# Nanobody substitutions at the interface with a TubC docking domain

Target, a TubC N-terminal docking domain-containing protein from Pseudorhodoferax: MTADRVCKLVFDAGMTMHADGAELVLKPAAKLTAELRALLVKHKADLLDFIRQADMLTAETLARAMAVCDRHDDSDQAREDMRREVIETPAHLKADLLEHFRQAYPGPGA

Starting binder, a 113-residue nanobody (VHH): DVQLVESGGGLVQPGGSLRLSCAASESIARILSLAWYRQGPGEQRELVAVILVSGVASYADSVKGRFTISRDNAKNMVYLLMSNLRPEDTAVYYCNRLYGEPWGQGTQVTVSS

The predicted pose of the binder on its target:
């Protein structure tokens, strides 16, 4: 089972997941089943690497998203909403989001 | 400042189908993630489905294969097509940005014989 699929299972269970140093942080922890916990323990190193790689995409995605906001002369609130949405995008979806911005708004990115 | 208004709920028999609608007050074309949530009697609100700006969708395990989320950016609409409904799908359904606030009134879905 791949790390992106495990991230999707966590998200589908109604939780968020992020890396804090060498630890996985899940919220809310009360939704964590024994079955899902076993997957997290088994794939912990791969999950940490995957999340870190997904987070590295966030800088370029933010730069592209802010350029789109500039092009549309968006309000401060709309820019903050966009920033939050980019940052809060689940790790298994961050690559898809970046690719969307690259394709829909081509040009010098990041 | 986008307001999202849910509609299309109702009473339906088990095994039935229902389509929920979510009308946005402003363009949704640049909203990155739109979602349906639900809250059953005495339960916490839970995520049901999310659709990204790319069109990629994700579903809670309890509704996979039965529910379909879609978005129509031209009409500023989000939809949830519910099929093969079960009594445990009974809830108030809410549409929002992923992790968004505030919440609308929701639309009641009741699955009962």
């Amino acid at each position: 089972m791949t790390a992106d699929r495990v991230c999707k299972l966590v998200f589908d269970a109604g939780m968020t997941m992020h890396a804090d140093g060498a630890e996985l942080v899940l919220k809310p922890a009360a939704k964590l089943t024994a079955e899902l916990r076993a997957l997290l323990v088994k794939h912990k190193a791969d999950l940490l690497d995957f999340i870190r790689q997904a987070d590295m995409l966030t800088a370029e995605t933010l730069a592209r998203a802010m350029a789109v906001c500039d092009r549309h002369d968006d309000s401060d609130q709309a820019r903050e909403d966009m920033r939050r949405e980019v940052i809060e995008t689940p790790a298994h979806l961050k690559a898809d989001l970046l690719e969307h911005f690259r394709q829909a708004y081509p040009g010098p990115g990041a | 400042d986008v307001q999202l208004v849910e509609s299309g709920g109702g009473l339906v028999q088990p095994g039935g189908s229902l389509r929920l609608s979510c009308a946005a007050s402003e363009s949704i074309a640049r909203i990155l993630s739109l979602a349906w949530y639900r809250q059953g009697p005495g339960e916490q609100r839970e995520l049901v489905a999310v659709i990204l700006v790319s069109g990629v969708a994700s579903y809670a395990d309890s509704v996979k294969g039965r529910f379909t989320i879609s978005r129509d950016n031209a009409k500023n609409m989000v939809y949830l097509l519910m099929s093969n409904l079960r009594p445990e799908d009974t809830a108030v359904y809410y549409c929002n940005r992923l992790y968004g606030e505030p919440w609308g009134q929701g639309t009641q879905v009741t699955v009962s014989s």

The site was largely helical. It offered hydrophobic side chains (target F11, M82, V86, L93, L97 and F101) among acidic ones (D74, D81, E85, E88 and D96) and basic ones (R5, K8 and R84). The binder's CDR1 lay near target H72 and M82, CDR2 near L93 to H100, and CDR3 near F11 and D81 to E88.

All structures and binding effects below were computed and would need confirmation by experiment. Residues are numbered sequentially along each chain, not by an antibody scheme. Every substitution was made in the binder, and each mutant was compared with the parent sequence, the best design up to that point.

## CDR1 and CDR2 against the target helices

As a result of L32G, predicted affinity decreased sharply. In CDR1, L32 had nestled among target M82, E85, V86, L97 and F101, with a backbone hydrogen bond to E85. The mutant could not be placed reliably on the target, suggesting that this leucine anchored the complex in a way that glycine, with no side chain, could not.

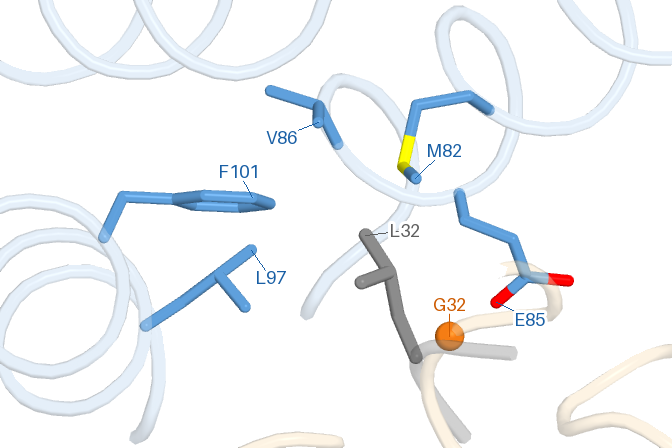
L32G beside target M82, E85, V86, L97 and F101, with the old side chain in gray, the new one in orange and target residues in blue. These views use one predicted model apiece and draw its polar contacts as dashes; the text goes by what most predictions agree on, which may be fewer bonds.

Per the model, I31N probably lowered affinity. Binder I31 had only grazed target E85, whereas asparagine hydrogen-bonded to D74 and the A78 backbone and touched M82. Binder S33 gained hydrogen bonds to target E85, but neighboring L32 lost that target residue's backbone-mediated bond and traded its M82 and V86 contacts for D81. The new polar contacts apparently did not repay the disturbance to the leucine.

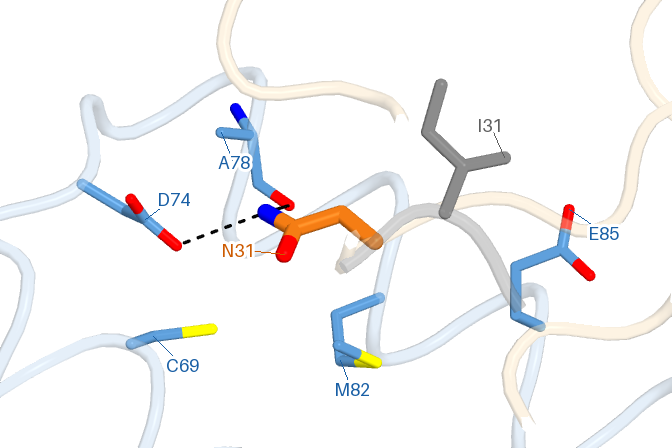
I31N with target D74, A78, M82 and E85.

The CDR2 combination L52F, S54R and V56K was predicted to be strongly destabilizing for binding. Binder L52 had rested on target L93, while binder S54 and V56 had met target D96. No dependable binding mode emerged. Three larger side chains may have crowded the helix, but their effects could not be separated.

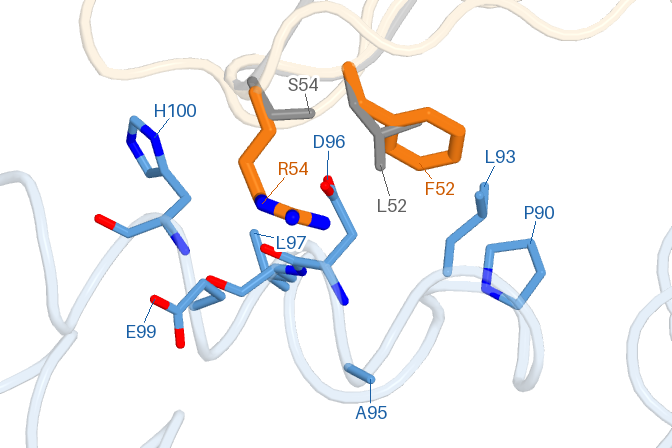
S54R and L52F, laid onto the parent pose, with target L93, D96, L97 and H100.

## The CDR3 edge and the CDR2 loop

With G100R, the computed affinity of the binder for the target rose. This CDR3 glycine had made no stable contact. Arginine formed a salt bridge with target E88 and lay along R84, despite their like charges. Binder Y99 also gained a backbone hydrogen bond to target R84, and framework D61 a salt bridge with target R5. A long cationic side chain seemed to suit this mostly acidic helix, and the mutant became the parent sequence.

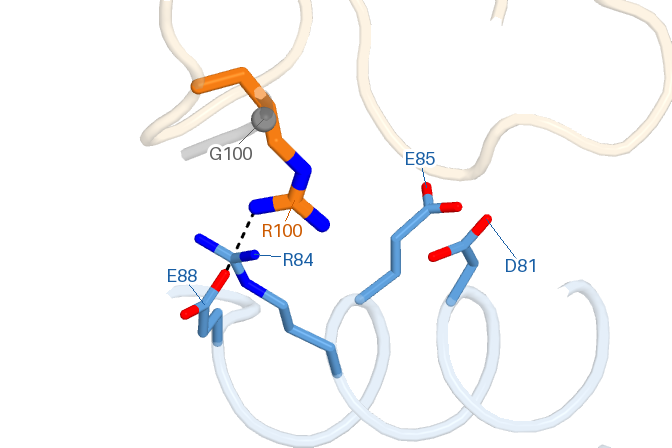
G100R with target D81, R84, E85 and E88.

With V53F, the modelled complex seemed far more loosely bound. Both valine and phenylalanine at this CDR2 position contacted target H100, and the only loss was the backbone hydrogen bond from binder Y99 to target R84. The ring may have been too bulky, although the contacts did not explain so large an effect.

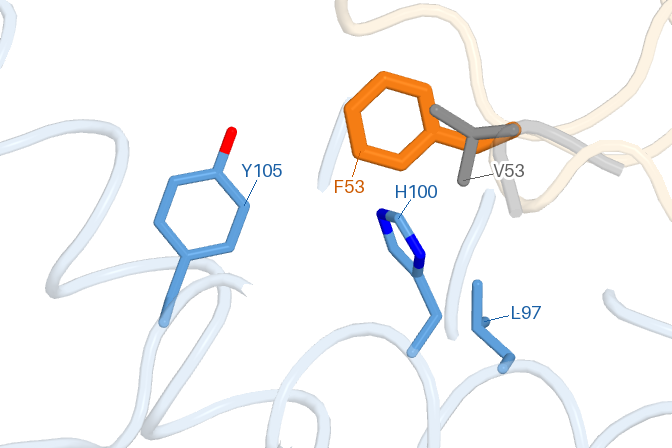
V53F with target L97, H100 and Y105.

As a result of L52V, predicted affinity decreased. Leucine had sat against target L93, whereas the shorter valine only brushed L93 and D96. The salt bridge between binder D61 and target R5 also disappeared. Position 52 probably needed leucine's reach to cover this hydrophobic spot.

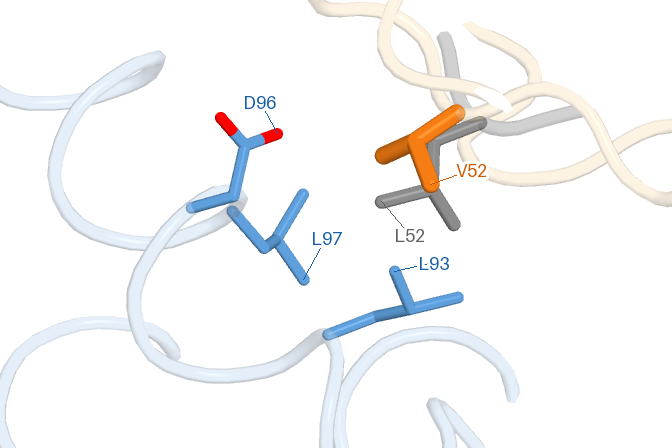
L52V with target L93, D96 and L97.

Per the model, S54G probably boosted affinity. In the parent sequence, the serine leaned on target H100, which glycine scarcely reached. No new contact accounted for the gain, though glycine may have relieved crowding or eased the turn of CDR2. S54G was carried forward alongside G100R.

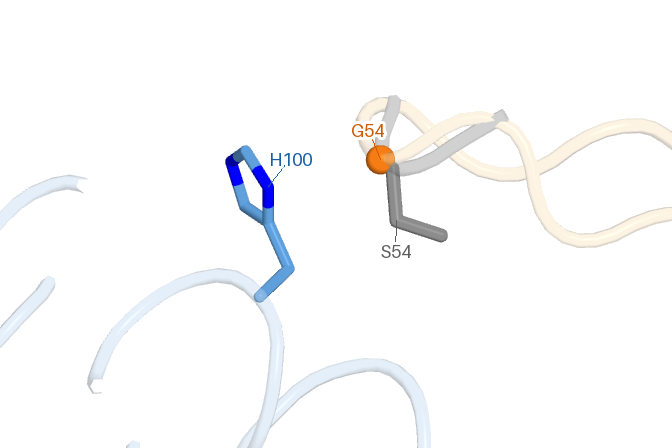
S54G with target H100.

Together, R30G, V56I and Y59L were predicted to be strongly destabilizing. Binder R30 had lain against target H72 and formed a salt bridge with D74. Binder V56 had touched target D96, and the backbone of binder Y59 had hydrogen-bonded to target K8. The mutant yielded no reliable pose. Losing the CDR1 salt bridge was a plausible contributor, but no single substitution could be blamed.

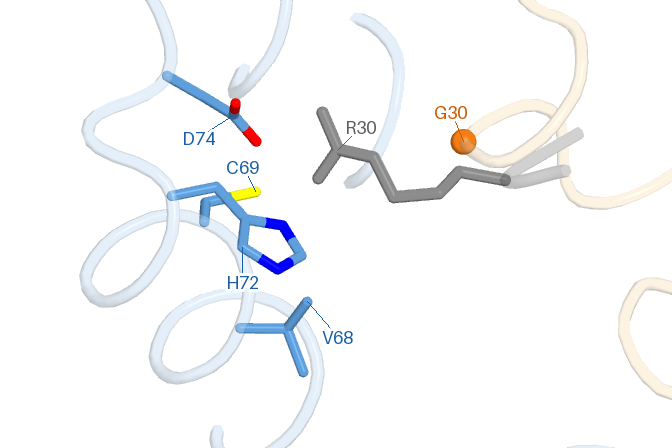
R30G with target V68, C69, H72 and D74.

## CDR3 and CDR1 around F11 and the acidic residues

With Y99M, predicted affinity stayed about where it was. The CDR3 tyrosine had contacted target F11, T16 and E88. Methionine kept only F11, and binder V50 lost its own contact with that ring. The tyrosine's wider contacts therefore appeared dispensable, and the parent sequence was retained.

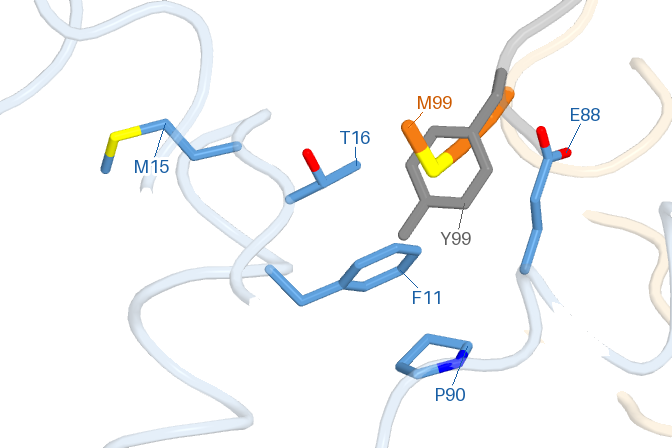
Y99M with target F11, T16 and E88.

With R100V, the modelled complex seemed more loosely bound. In the parent sequence, the arginine formed salt bridges with target D81 and E88 and lay along R84. Valine, short and uncharged, made no lasting contact, consistent with a need for reach and positive charge here.

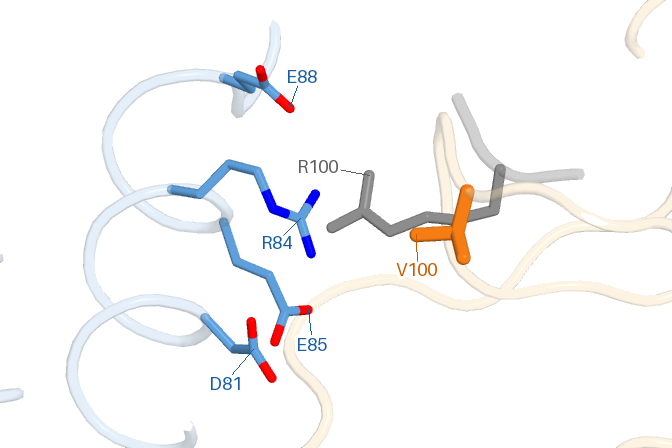
R100V with target D81, R84, E85 and E88.

As a result of R97Y, computed affinity decreased steeply. Binder R97 in CDR3 had paired with target D81 and E85, and tyrosine held no steady contact in its place. Binder R100 also lost its hold on target R84 and E88. Removing one charge thus seemed to unsettle a wider network along the helix.

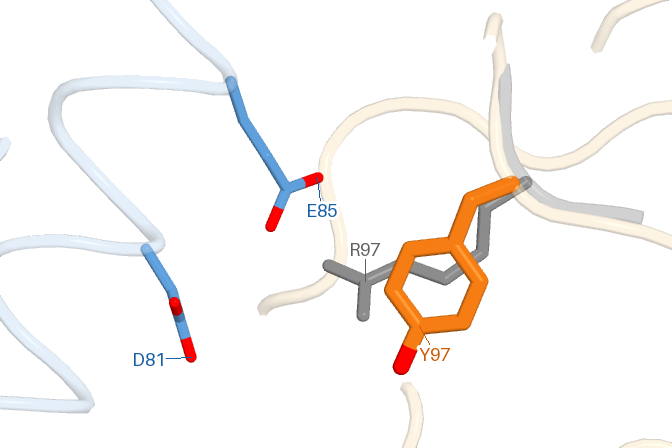
R97Y with target D81 and E85.

Per the model, L32Y probably lowered affinity by a large margin. Tyrosine hydrogen-bonded to target D81 and lay against D81 and E85, giving up the leucine's contacts with M82, V86, L97 and F101. The pose shifted, separating binder L52, V53 and R100 from target D96, H100 and R84, respectively. Taken with L32G, this suggested a pocket that needed filling but could not accept a large, polar-tipped ring.

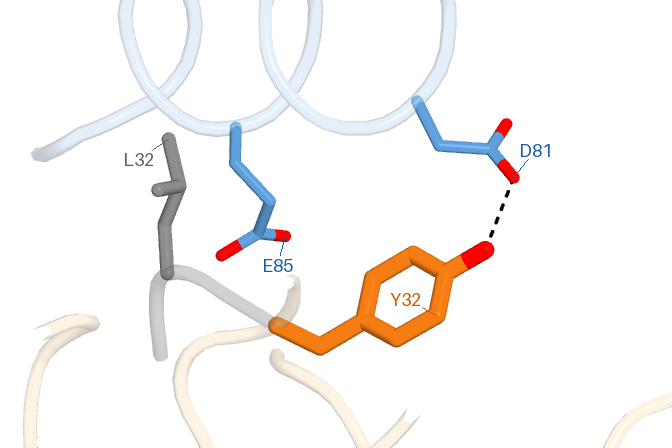
L32Y with target D81 and E85, the parent binder laid onto the new pose.

L98Y was predicted to be destabilizing for binding. Tyrosine preserved the CDR3 leucine's contacts with target F11 and P90. Binder Y99 gained a hydrogen bond to the target F11 backbone and a contact with G14, but left E88, while binder L47 and V50 both lost F11. The larger ring may have displaced the other side chains gathered around that phenylalanine.

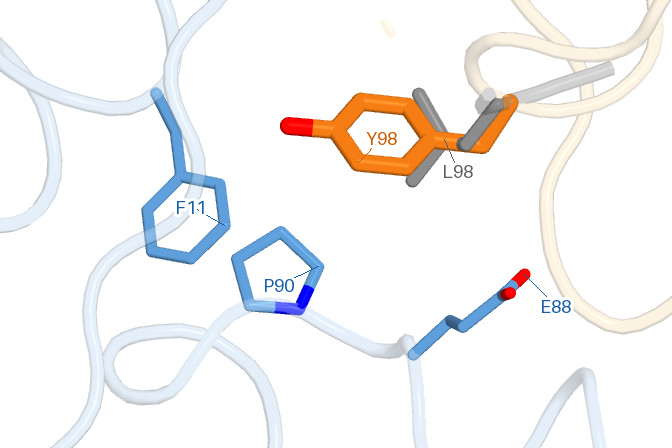
L98Y with target F11, E88 and P90.

With R30E, the predicted affinity fell. Glutamate in CDR1 hydrogen-bonded to target H72 and touched M82, but it put a negative charge beside D74, the arginine's former salt-bridge partner. Exchanging attraction for repulsion was the likely cost.

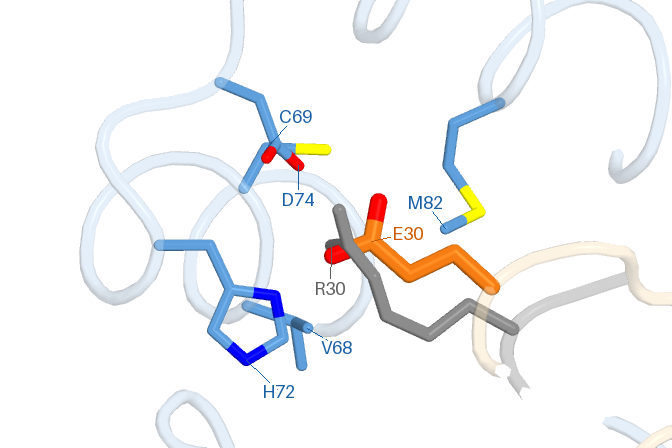
R30E with target H72, D74 and M82.

## CDR2 near K8 and L93, and the CDR3 loop

With S58L, the modelled complex seemed much more loosely bound. The CDR2 serine had sat at the fringe of target K8, H92 and L93. Leucine made firmer contact with L93, but the salt bridge from binder D61 to target R5 was lost. A bulky nonpolar group may have fitted poorly beside the polar K8 and H92.

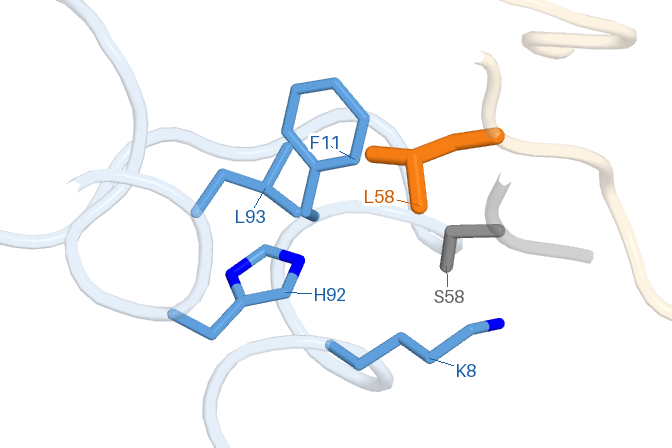
S58L with target K8, H92 and L93.

As a result of R100Y, predicted affinity decreased. Tyrosine still lay along target R84 and hydrogen-bonded to D81, but could not reproduce the salt bridges with D81 and E88. Binder Y99 also lost contact with target F11. Together with the glycine and valine results, this implied that charge mattered at binder position 100 as well as length.

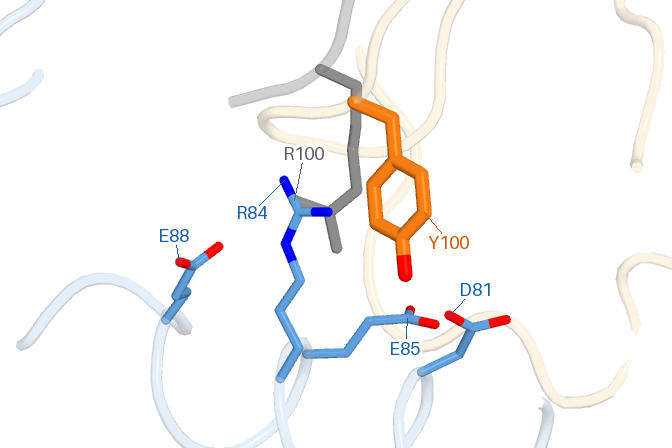
R100Y with target D81, R84 and E88.

Per the model, S58F probably lowered affinity greatly. Unlike serine, phenylalanine pressed against target L93 and D96, but binder L52 lost L93 and binder V56 lost D96. Binder Y99 gained a contact with target P90. The ring seemed to compete with its neighbors for the same surface, reinforcing the case against hydrophobic bulk at position 58.

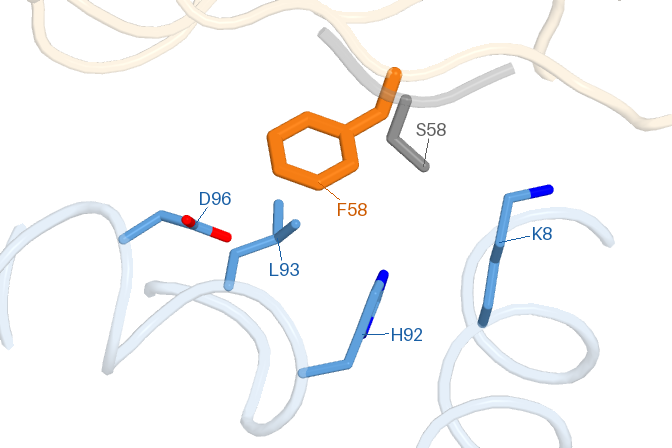
S58F with target K8, H92, L93 and D96.

The combination L52I, S58D and Y99R was predicted to be stabilizing for binding. Binder D58 formed a salt bridge with target K8, hydrogen-bonded to H92 and touched L93, although it lay near the like-charged D12. Binder R99 kept the contact with target F11 and hydrogen-bonded to its backbone, giving up T16 and E88. Binder I52 retained target D96 and L97 but not L93. Elsewhere, binder V50 lost target F11, and binder D61 lost a salt bridge with target K8. The new polar contacts plausibly outweighed these losses, though no substitution could be credited alone. This mutant became the parent sequence.

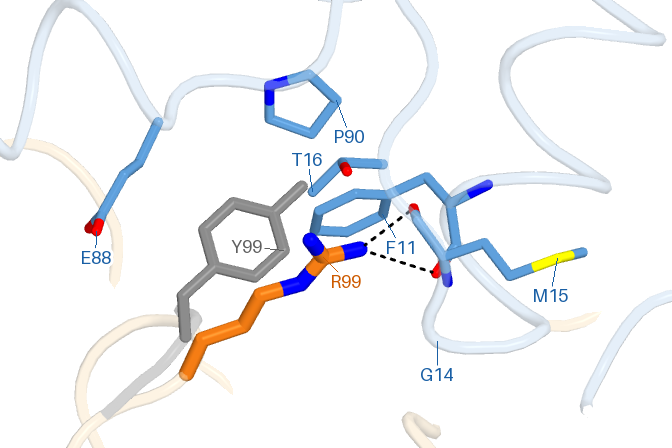
Y99R with target F11, G14, M15, T16 and E88.

With the reversion I52L, computed affinity rose. Leucine regained target L93 and kept D96, while giving up L97. Both valine and isoleucine branch close to the backbone and had engaged L93 poorly, so leucine's shape appeared better matched to this spot. The reversion was kept.

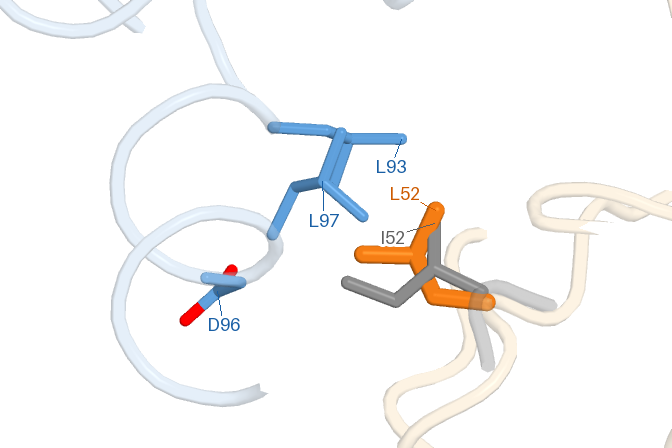
I52L with target L93, D96 and L97.

## What the target favors

The best design carried S54G, S58D, Y99R and G100R. It was predicted to bind far better than the starting nanobody, with a confidently modelled interface.

Final binder: DVQLVESGGGLVQPGGSLRLSCAASESIARILSLAWYRQGPGEQRELVAVILVGGVADYADSVKGRFTISRDNAKNMVYLLMSNLRPEDTAVYYCNRLRREPWGQGTQVTVSS

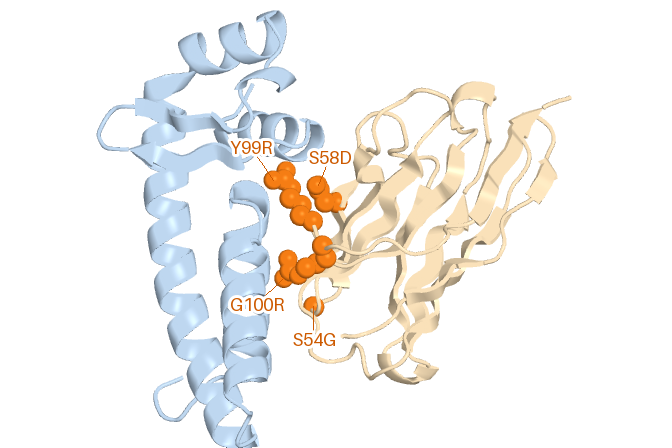
The whole final complex, with the target in pale blue, the binder in pale orange and side chains that differ from the start as orange spheres.

The predictions favored aliphatic side chains of fitting size on the hydrophobic patches. Binder L32 filled the pocket lined by target M82, V86, L97 and F101, binder L52 covered target L93, and binder L98 joined framework L47 at target F11. Valine at binder position 53 and glycine at 54 were preferred beside target H100.

Around these patches, the predictions favored complementary charge, with binder R30 facing target D74, binder R97 facing target E85 and binder R100 facing target E88. Binder D58, at target K8 and H92, and binder R99, at the target F11 and M15 backbone, were supported only as a pair.

The changes to avoid, by these predictions, were aromatic rings at binder positions 32, 53, 58, 97, 98 and 100, glycine at 32, leucine at 58, valine or isoleucine at 52, and loss of positive charge at 30, 97 or 100. New hydrogen bonds, as with I31N, did not appear worthwhile when they disturbed the L32 anchor.